Fitting a nanobody to a Campylobacter DUF4878 protein

This site mixes greasy side chains with lysines and glutamates, on a surface of helices beside a strand. A binder has to cover the nonpolar parts without stranding charges or backbone groups away from water. The target is a DUF4878 domain-containing protein from Campylobacter, possibly just one domain of it. Every structure and outcome here is a model's prediction, not a laboratory measurement.

Target sequence: MKFTRLLLIAILTFFITCGQESAEDVALNAIKALISGNDKKLSEYFALDEVTKSQGEQSAIKSKLKETSQELQEKIAKNGGLKDILVLNSTDEDDGIVVEINMLFNNQNSEKSQVKLEKIDGRWAVSF

Starting nanobody: QVQLQESGGGLVQAGGSLRLSCAASAALSRIIYMGWYRQAPGKERAAAAAALGGFFWSAADSVKGRFTISRDNAKNTVYLQMNSLKPEDTAVYYCAAQLISSAGVEYWGQGTQVTVSS

Predicted complex (target, then binder):
């Protein structure tokens, strides 16, 4: 039946789009989480529960992420605020993907960054 | 105890490029933070570029858009790609690392000289 085939295609498409963030989206959202200091999102996008062996290691990484967040916030403020974050390109590598990001500031300055991602438990995360 | 060894320094003309390497004696998965620092004659050592895992940024305004950090976990090596080099980039370049189990940066390489001529 044509309706049955269309329904199955629609369901599969819905699951794919609802259940997966692209590597590019994860890279953008990881940087946004760094800028905002969102601890829960940082733990998710850096896959801390999956990559650390102890609470001590996870605490050390969280402390460093907080330092990095503060440095980025200071840089953003020094440049008059963040205007936009754009994906410039992405490149497949042996066991992951590298996403090049441009942070555009309100004073027209910009900063290029790279985010290396790998799949961990079926989702993209910032690699270590 | 982690050892870091820089290589790839040398003499280059202004506008040229160099790629520095920092080989680590420990797996890079145990290194949460890596920084490239430089010390020009008569100046204090200052950060040039930094990486937190697979996320990197420039630490100095004078190098933004020109320097890029990358990693090769299989070789336990971190790289600094330096493009559009200027005479002001002349310095001894050091890599420094913080292990995932450490409270701060605690390992330093010996340094490699970069000289940019006009």
């Amino acid at each position: 039946m044509k309706f049955t085939r269309l329904l199955l295609i629609a369901i599969l498409t819905f699951f794919i789009t609802c259940g997966q963030e692209s590597a590019e989206d994860v890279a953008l959202n990881a940087i946004k989480a760094l800028i905002s200091g969102n601890d829960k999102k940082l733990s998710e996008y850096f896959a801390l529960d999956e990559v650390t062996k102890s609470q001590g290691e996870q605490s050390a990484i969280k402390s460093k992420l907080k330092e990095t967040s503060q440095e980025l916030q200071e840089k953003i403020a020094k440049n008059g605020g963040l205007k936009d974050i754009l994906v410039l390109n992405s490149t497949d590598e042996d066991d992951g993907i590298v996403v090049e990001i441009n942070m555009l500031f309100n004073n027209q300055n910009s900063e290029k960054s790279q985010v290396k991602l790998e799949k961990i438990d079926g989702r993209w995360a910032v690699s270590f | 105890q982690v050892q870091l060894q820089e290589s790839g320094g040398g003499l280059v003309q202004a506008g040229g490029s160099l790629r520095l390497s920092c080989a680590a004696s420990a797996a890079l998965s145990r290194i949460i933070y890596m920084g490239w620092y430089r010390q020009a004659p008569g100046k204090e050592r200052a950060a040039a570029a930094a990486a937190l895992g697979g996320f990197f940024w420039s630490a100095a305004d004078s190098v933004k858009g020109r320097f890029t950090i990358s990693r090769d976990n299989a070789k336990n090596t971190v790289y600094l790609q330096m493009n559009s080099l200027k005479p002001e980039d002349t310095a001894v370049y050091y890599c420094a690392a913080q292990l995932i189990s450490s409270a701060g940066v605690e390992y330093w390489g010996q340094g490699t000289q970069v000289t940019v001529s006009s």

Numbering runs sequentially along each chain, not by an antibody scheme. Each step makes a replacement in the working design, the best so far, and is compared with it.

Q: What does F56S do in the binder's CDR2?

A: The design ranks far better, and S56 is kept. F56 rests against target S113 and Q114, and its backbone hydrogen-bonds to that of Q114. Serine gives up the ring contacts but retains the backbone bond. Binder L52, F55 and I100 now reach target F128, S113 and K53 respectively, although binder S58 loses its bonds to target E111. The ring may have kept its neighbours from settling in.

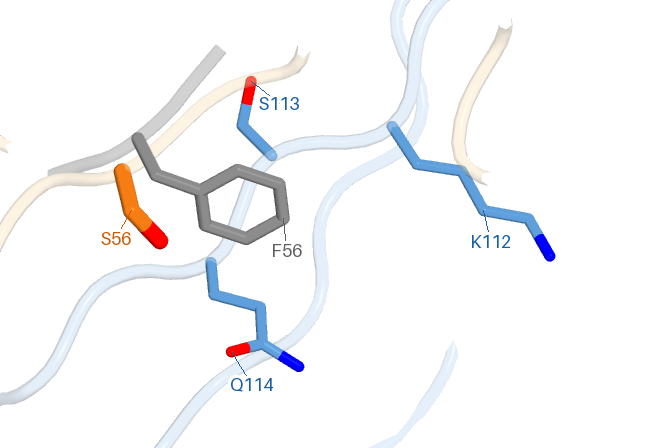
F56S beside target K112, S113 and Q114, with the old side chain gray, the new one orange and target residues blue. Here and below, any dashes link polar atoms that lie close in one sampled model; only those that persist from model to model count as bonds in the text.

Q: How does L52V, in the same loop, fare?

A: It is expected to be a stronger binder and becomes the working design. Leucine touches target K64, L65, T68 and F128, and valine keeps all but T68. A shorter nonpolar group probably fits more comfortably against this helix.

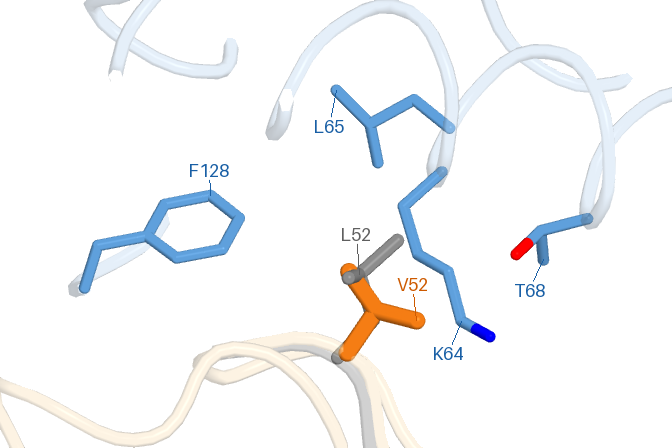
L52V with target K64, L65, T68 and F128.

Q: What happens with F55T?

A: By the model, binding becomes far less likely, so F55 stays. Its ring lies against target I31, L34, T68 and S113, whereas the threonine variant cannot be placed with confidence. A small, partly polar side chain presumably leaves this largely nonpolar patch uncovered.

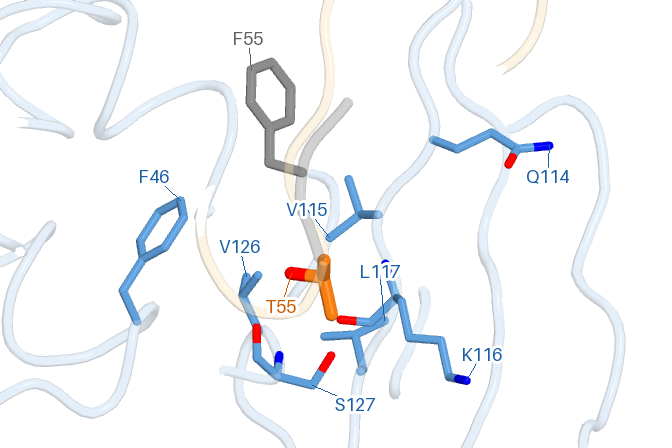
F55T laid onto the earlier design's pose, with target residues including Q114, V115 and K116.

Q: And F55Y?

A: This design ranks far worse and is set aside. Tyrosine only adds a hydroxyl to the ring that meets target I31, L34, T68 and S113, yet the model finds no reliable arrangement for the complex. That leaves no new contacts to explain the drop.

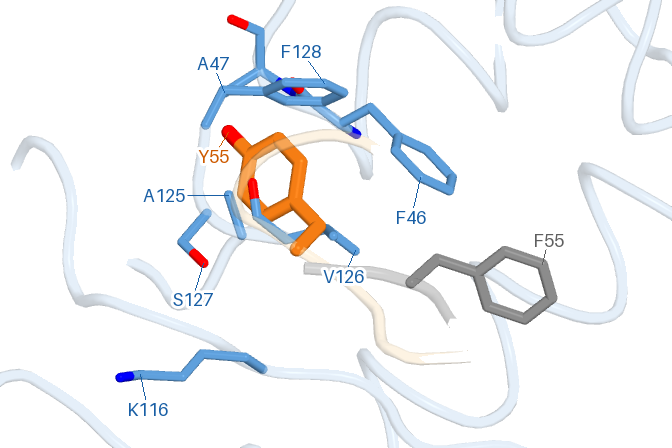
F55Y laid onto the earlier design's pose, with target residues including F46, K116 and F128.

Q: What comes of Q98E in CDR3?

A: The model expects stronger binding, and E98 is carried forward. Glutamine hydrogen-bonds to target K64, while glutamate forms a salt bridge with it. The two are nearly the same size, so the gain most likely comes from pairing a negative charge with the lysine.

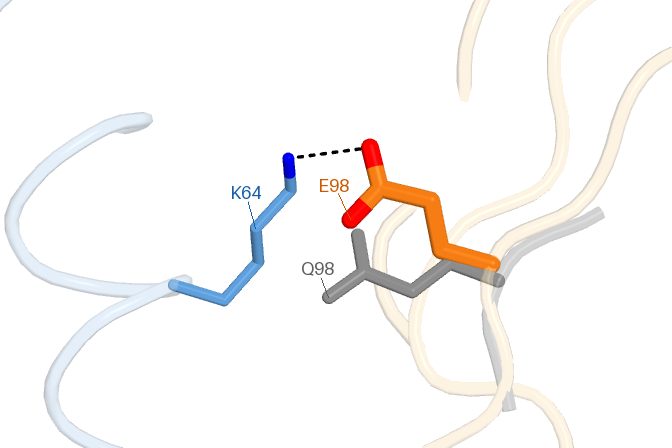
Q98E with target K64.

Q: How does G53R in CDR2 compare?

A: The ranking is about level, and G53 stays. Glycine only grazes target S127 and F128, while arginine lies along target F46 and I61. Binder L28 and I31 also reach target F128, and binder I32 reaches target A60. However, binder V52 leaves target F128, and binder G54 and S58 lose backbone bonds to target S127 and K75. Gains and losses appear to cancel.

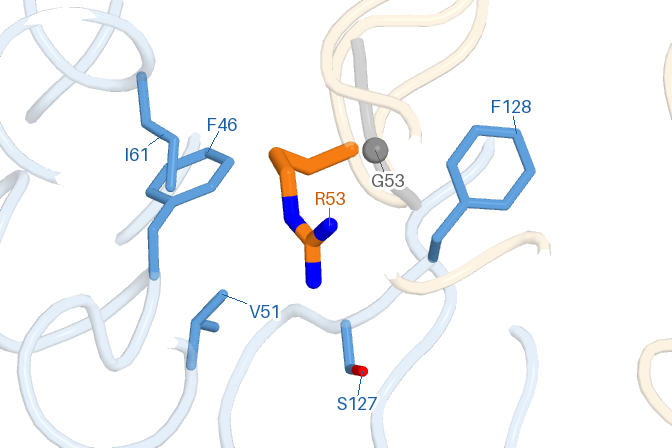
G53R with target F46, V51, I61, S127 and F128.

Q: What about S29M in CDR1?

A: Predicted binding hardly changes, so the replacement is not kept. Serine brushes target K53 and F128, and methionine finds no lasting partner. Binder R30 gains a salt bridge to target E118 and touches target F128, which binder V52 leaves. Binder W57 adds a hydrogen bond to target E71. These shifts bring no net advantage.

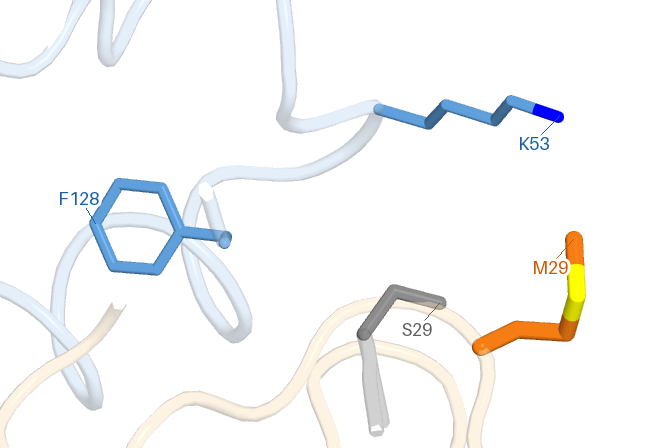
S29M with target K53 and F128.

Q: How does R30K turn out?

A: It ranks about the same, and R30 remains. Neither positive side chain holds a steady contact with the target. Binder S58 loses its backbone bonds to target K75 and E111, and binder D61 its salt bridge to target K78, which suggests these links count for little.

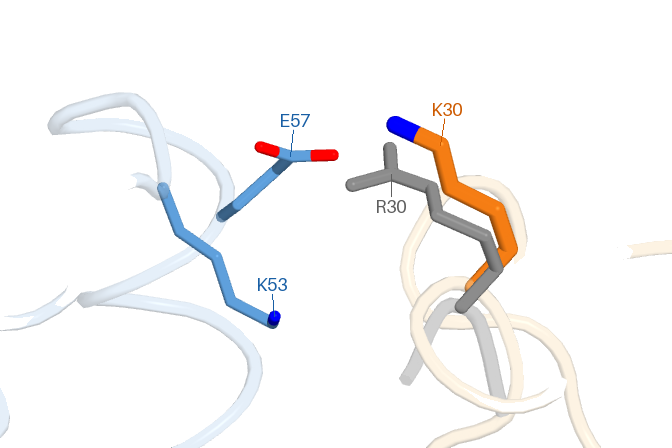
R30K with target K53 and E57.

Q: What is the effect of V52N?

A: A far weaker binder is predicted, and valine stays. Asparagine still touches target L65 and makes hydrogen bonds to target T68 and the backbone of K64, but it loses valine's nonpolar contacts with K64 and F128. Binder E98 also leans on target K64. The new bonds probably fail to repay the cost of pulling an amide out of water.

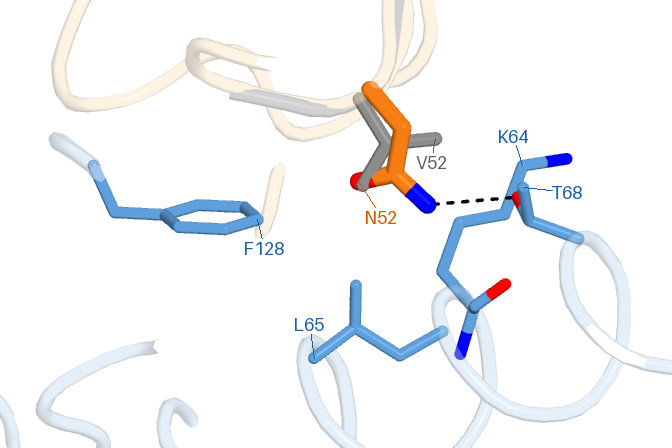
V52N with target K64, L65, T68 and F128.

Q: And V52L, the return to leucine?

A: It ranks worse and is dropped, in agreement with the earlier comparison. Leucine adds target T68 to valine's partners, but binder F55 loses that same threonine, and binder S58 loses its backbone bonds to target K75 and E111. The longer side chain may crowd the neighbouring ring.

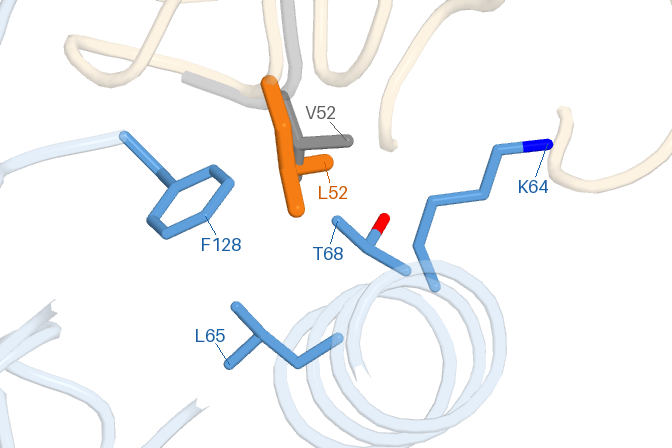
V52L with target K64, L65, T68 and F128.

Q: What does F55D do?

A: The model finds this design far less likely to bind, and F55 is retained. With the ring gone from target I31, L34, T68 and S113, no dependable pose emerges. Aspartate is short and charged, and so a plausible mismatch for an isoleucine and leucine surface.

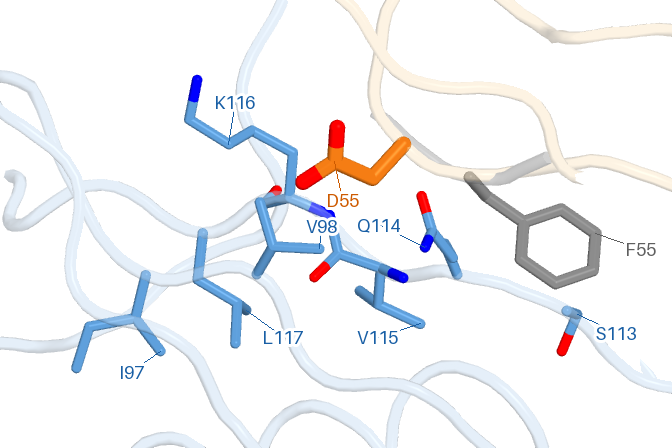
F55D laid onto the earlier design's pose, with target residues including S113, Q114 and V115.

Q: How does E98W fare?

A: It ranks far worse, so E98 stays. Tryptophan lies against target K64 but cannot form glutamate's salt bridge. Binder V52 shifts from target K64 and F128 toward T68, and binder F55 picks up target L72. Both the lost charge and the added bulk may contribute.

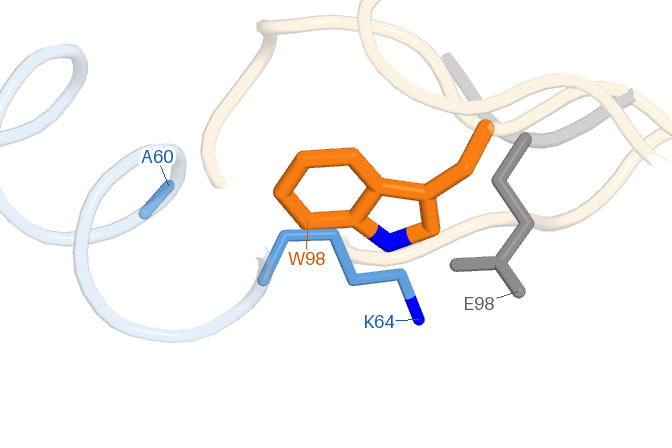
E98W with target A60 and K64.

Q: What follows from I32V in CDR1?

A: Expected binding is much the same, and I32 remains. Both side chains meet target I61 and K64, so isoleucine's extra carbon seems dispensable.

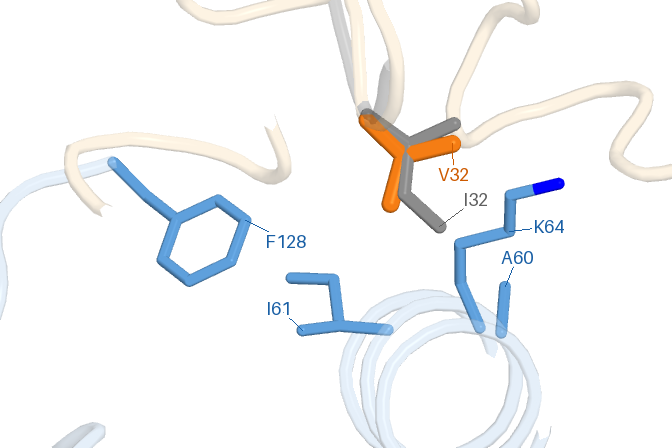
I32V with target A60, I61, K64 and F128.

Q: What about R30S?

A: The ranking barely moves, and the working design is unchanged. Serine, like arginine, has no consistent partner on the target. Together with the lysine result, this suggests that neither length nor charge matters much here.

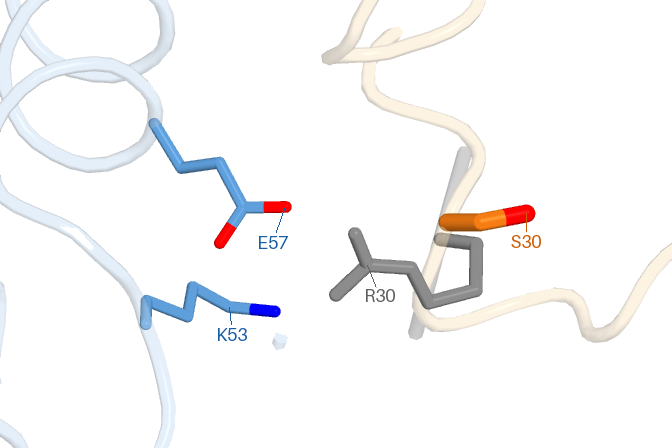
R30S with target K53 and E57.

Q: What does F55Y do now that the working design carries E98?

A: This time it ranks better, and Y55 is kept. Tyrosine meets target I31, L34, T68 and S113, just as phenylalanine does, while binder S58 loses its backbone bonds to target K75 and E111. The contacts do not explain the gain. Only Q98E separates this design from the earlier tyrosine variant, so the salt bridge may steady a pose that accommodates the hydroxyl. The reversal could also reflect variability in the prediction.

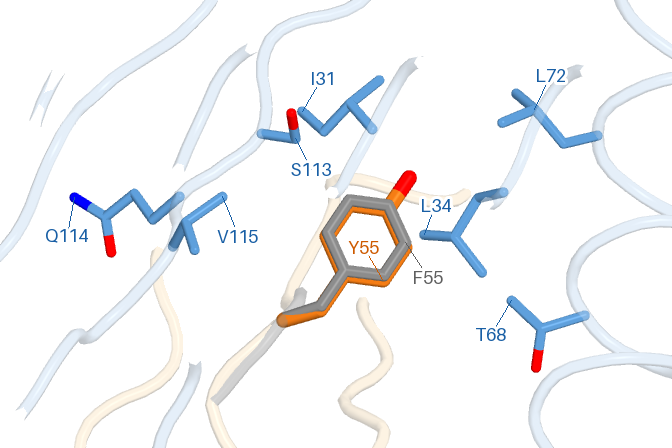
F55Y with target residues including I31, L34, T68 and S113.

The best design overall carries L52V, F55Y, F56S and Q98E. It ranks far better than the start, and its interface is predicted with confidence.

Final nanobody: QVQLQESGGGLVQAGGSLRLSCAASAALSRIIYMGWYRQAPGKERAAAAAAVGGYSWSAADSVKGRFTISRDNAKNTVYLQMNSLKPEDTAVYYCAAELISSAGVEYWGQGTQVTVSS

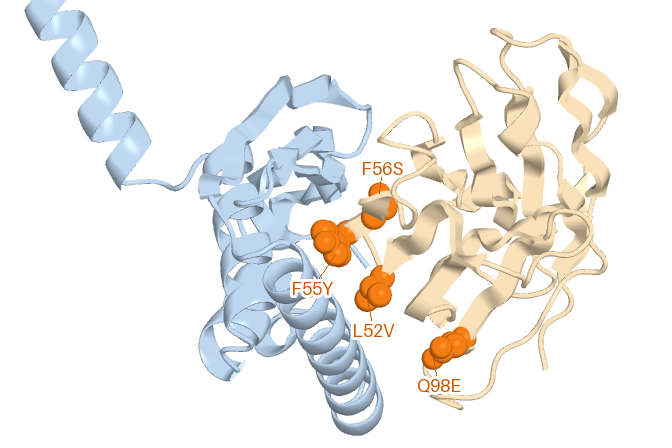
The whole final complex, with the target pale blue, the binder pale orange and side chains that differ from the start as orange spheres.

For this target, the predictions favor an interface carried by CDR2. Binder position 55 wants an aromatic ring against target I31, L34, T68 and S113: phenylalanine serves with or without E98, while tyrosine ranks above it only with E98 present. Position 52 wants a compact nonpolar group, valine, against target K64 and F128. Position 56 does better with serine than with a ring. Its backbone pairs with target Q114, as that of binder G54 does with target K116 and S127.

Target K64 is the other focus, best matched by glutamate at binder position 98 and flanked by binder I32 and Y33. Valine serves equally at 32. Binder I100 covers target E57 and I61, and binder W57 meets target T68 and E111, though neither was varied. The replacements tried at 29, 30 and 53 make little difference. The predictions argue against small polar or charged residues at 55, asparagine or leucine at 52, and tryptophan at 98.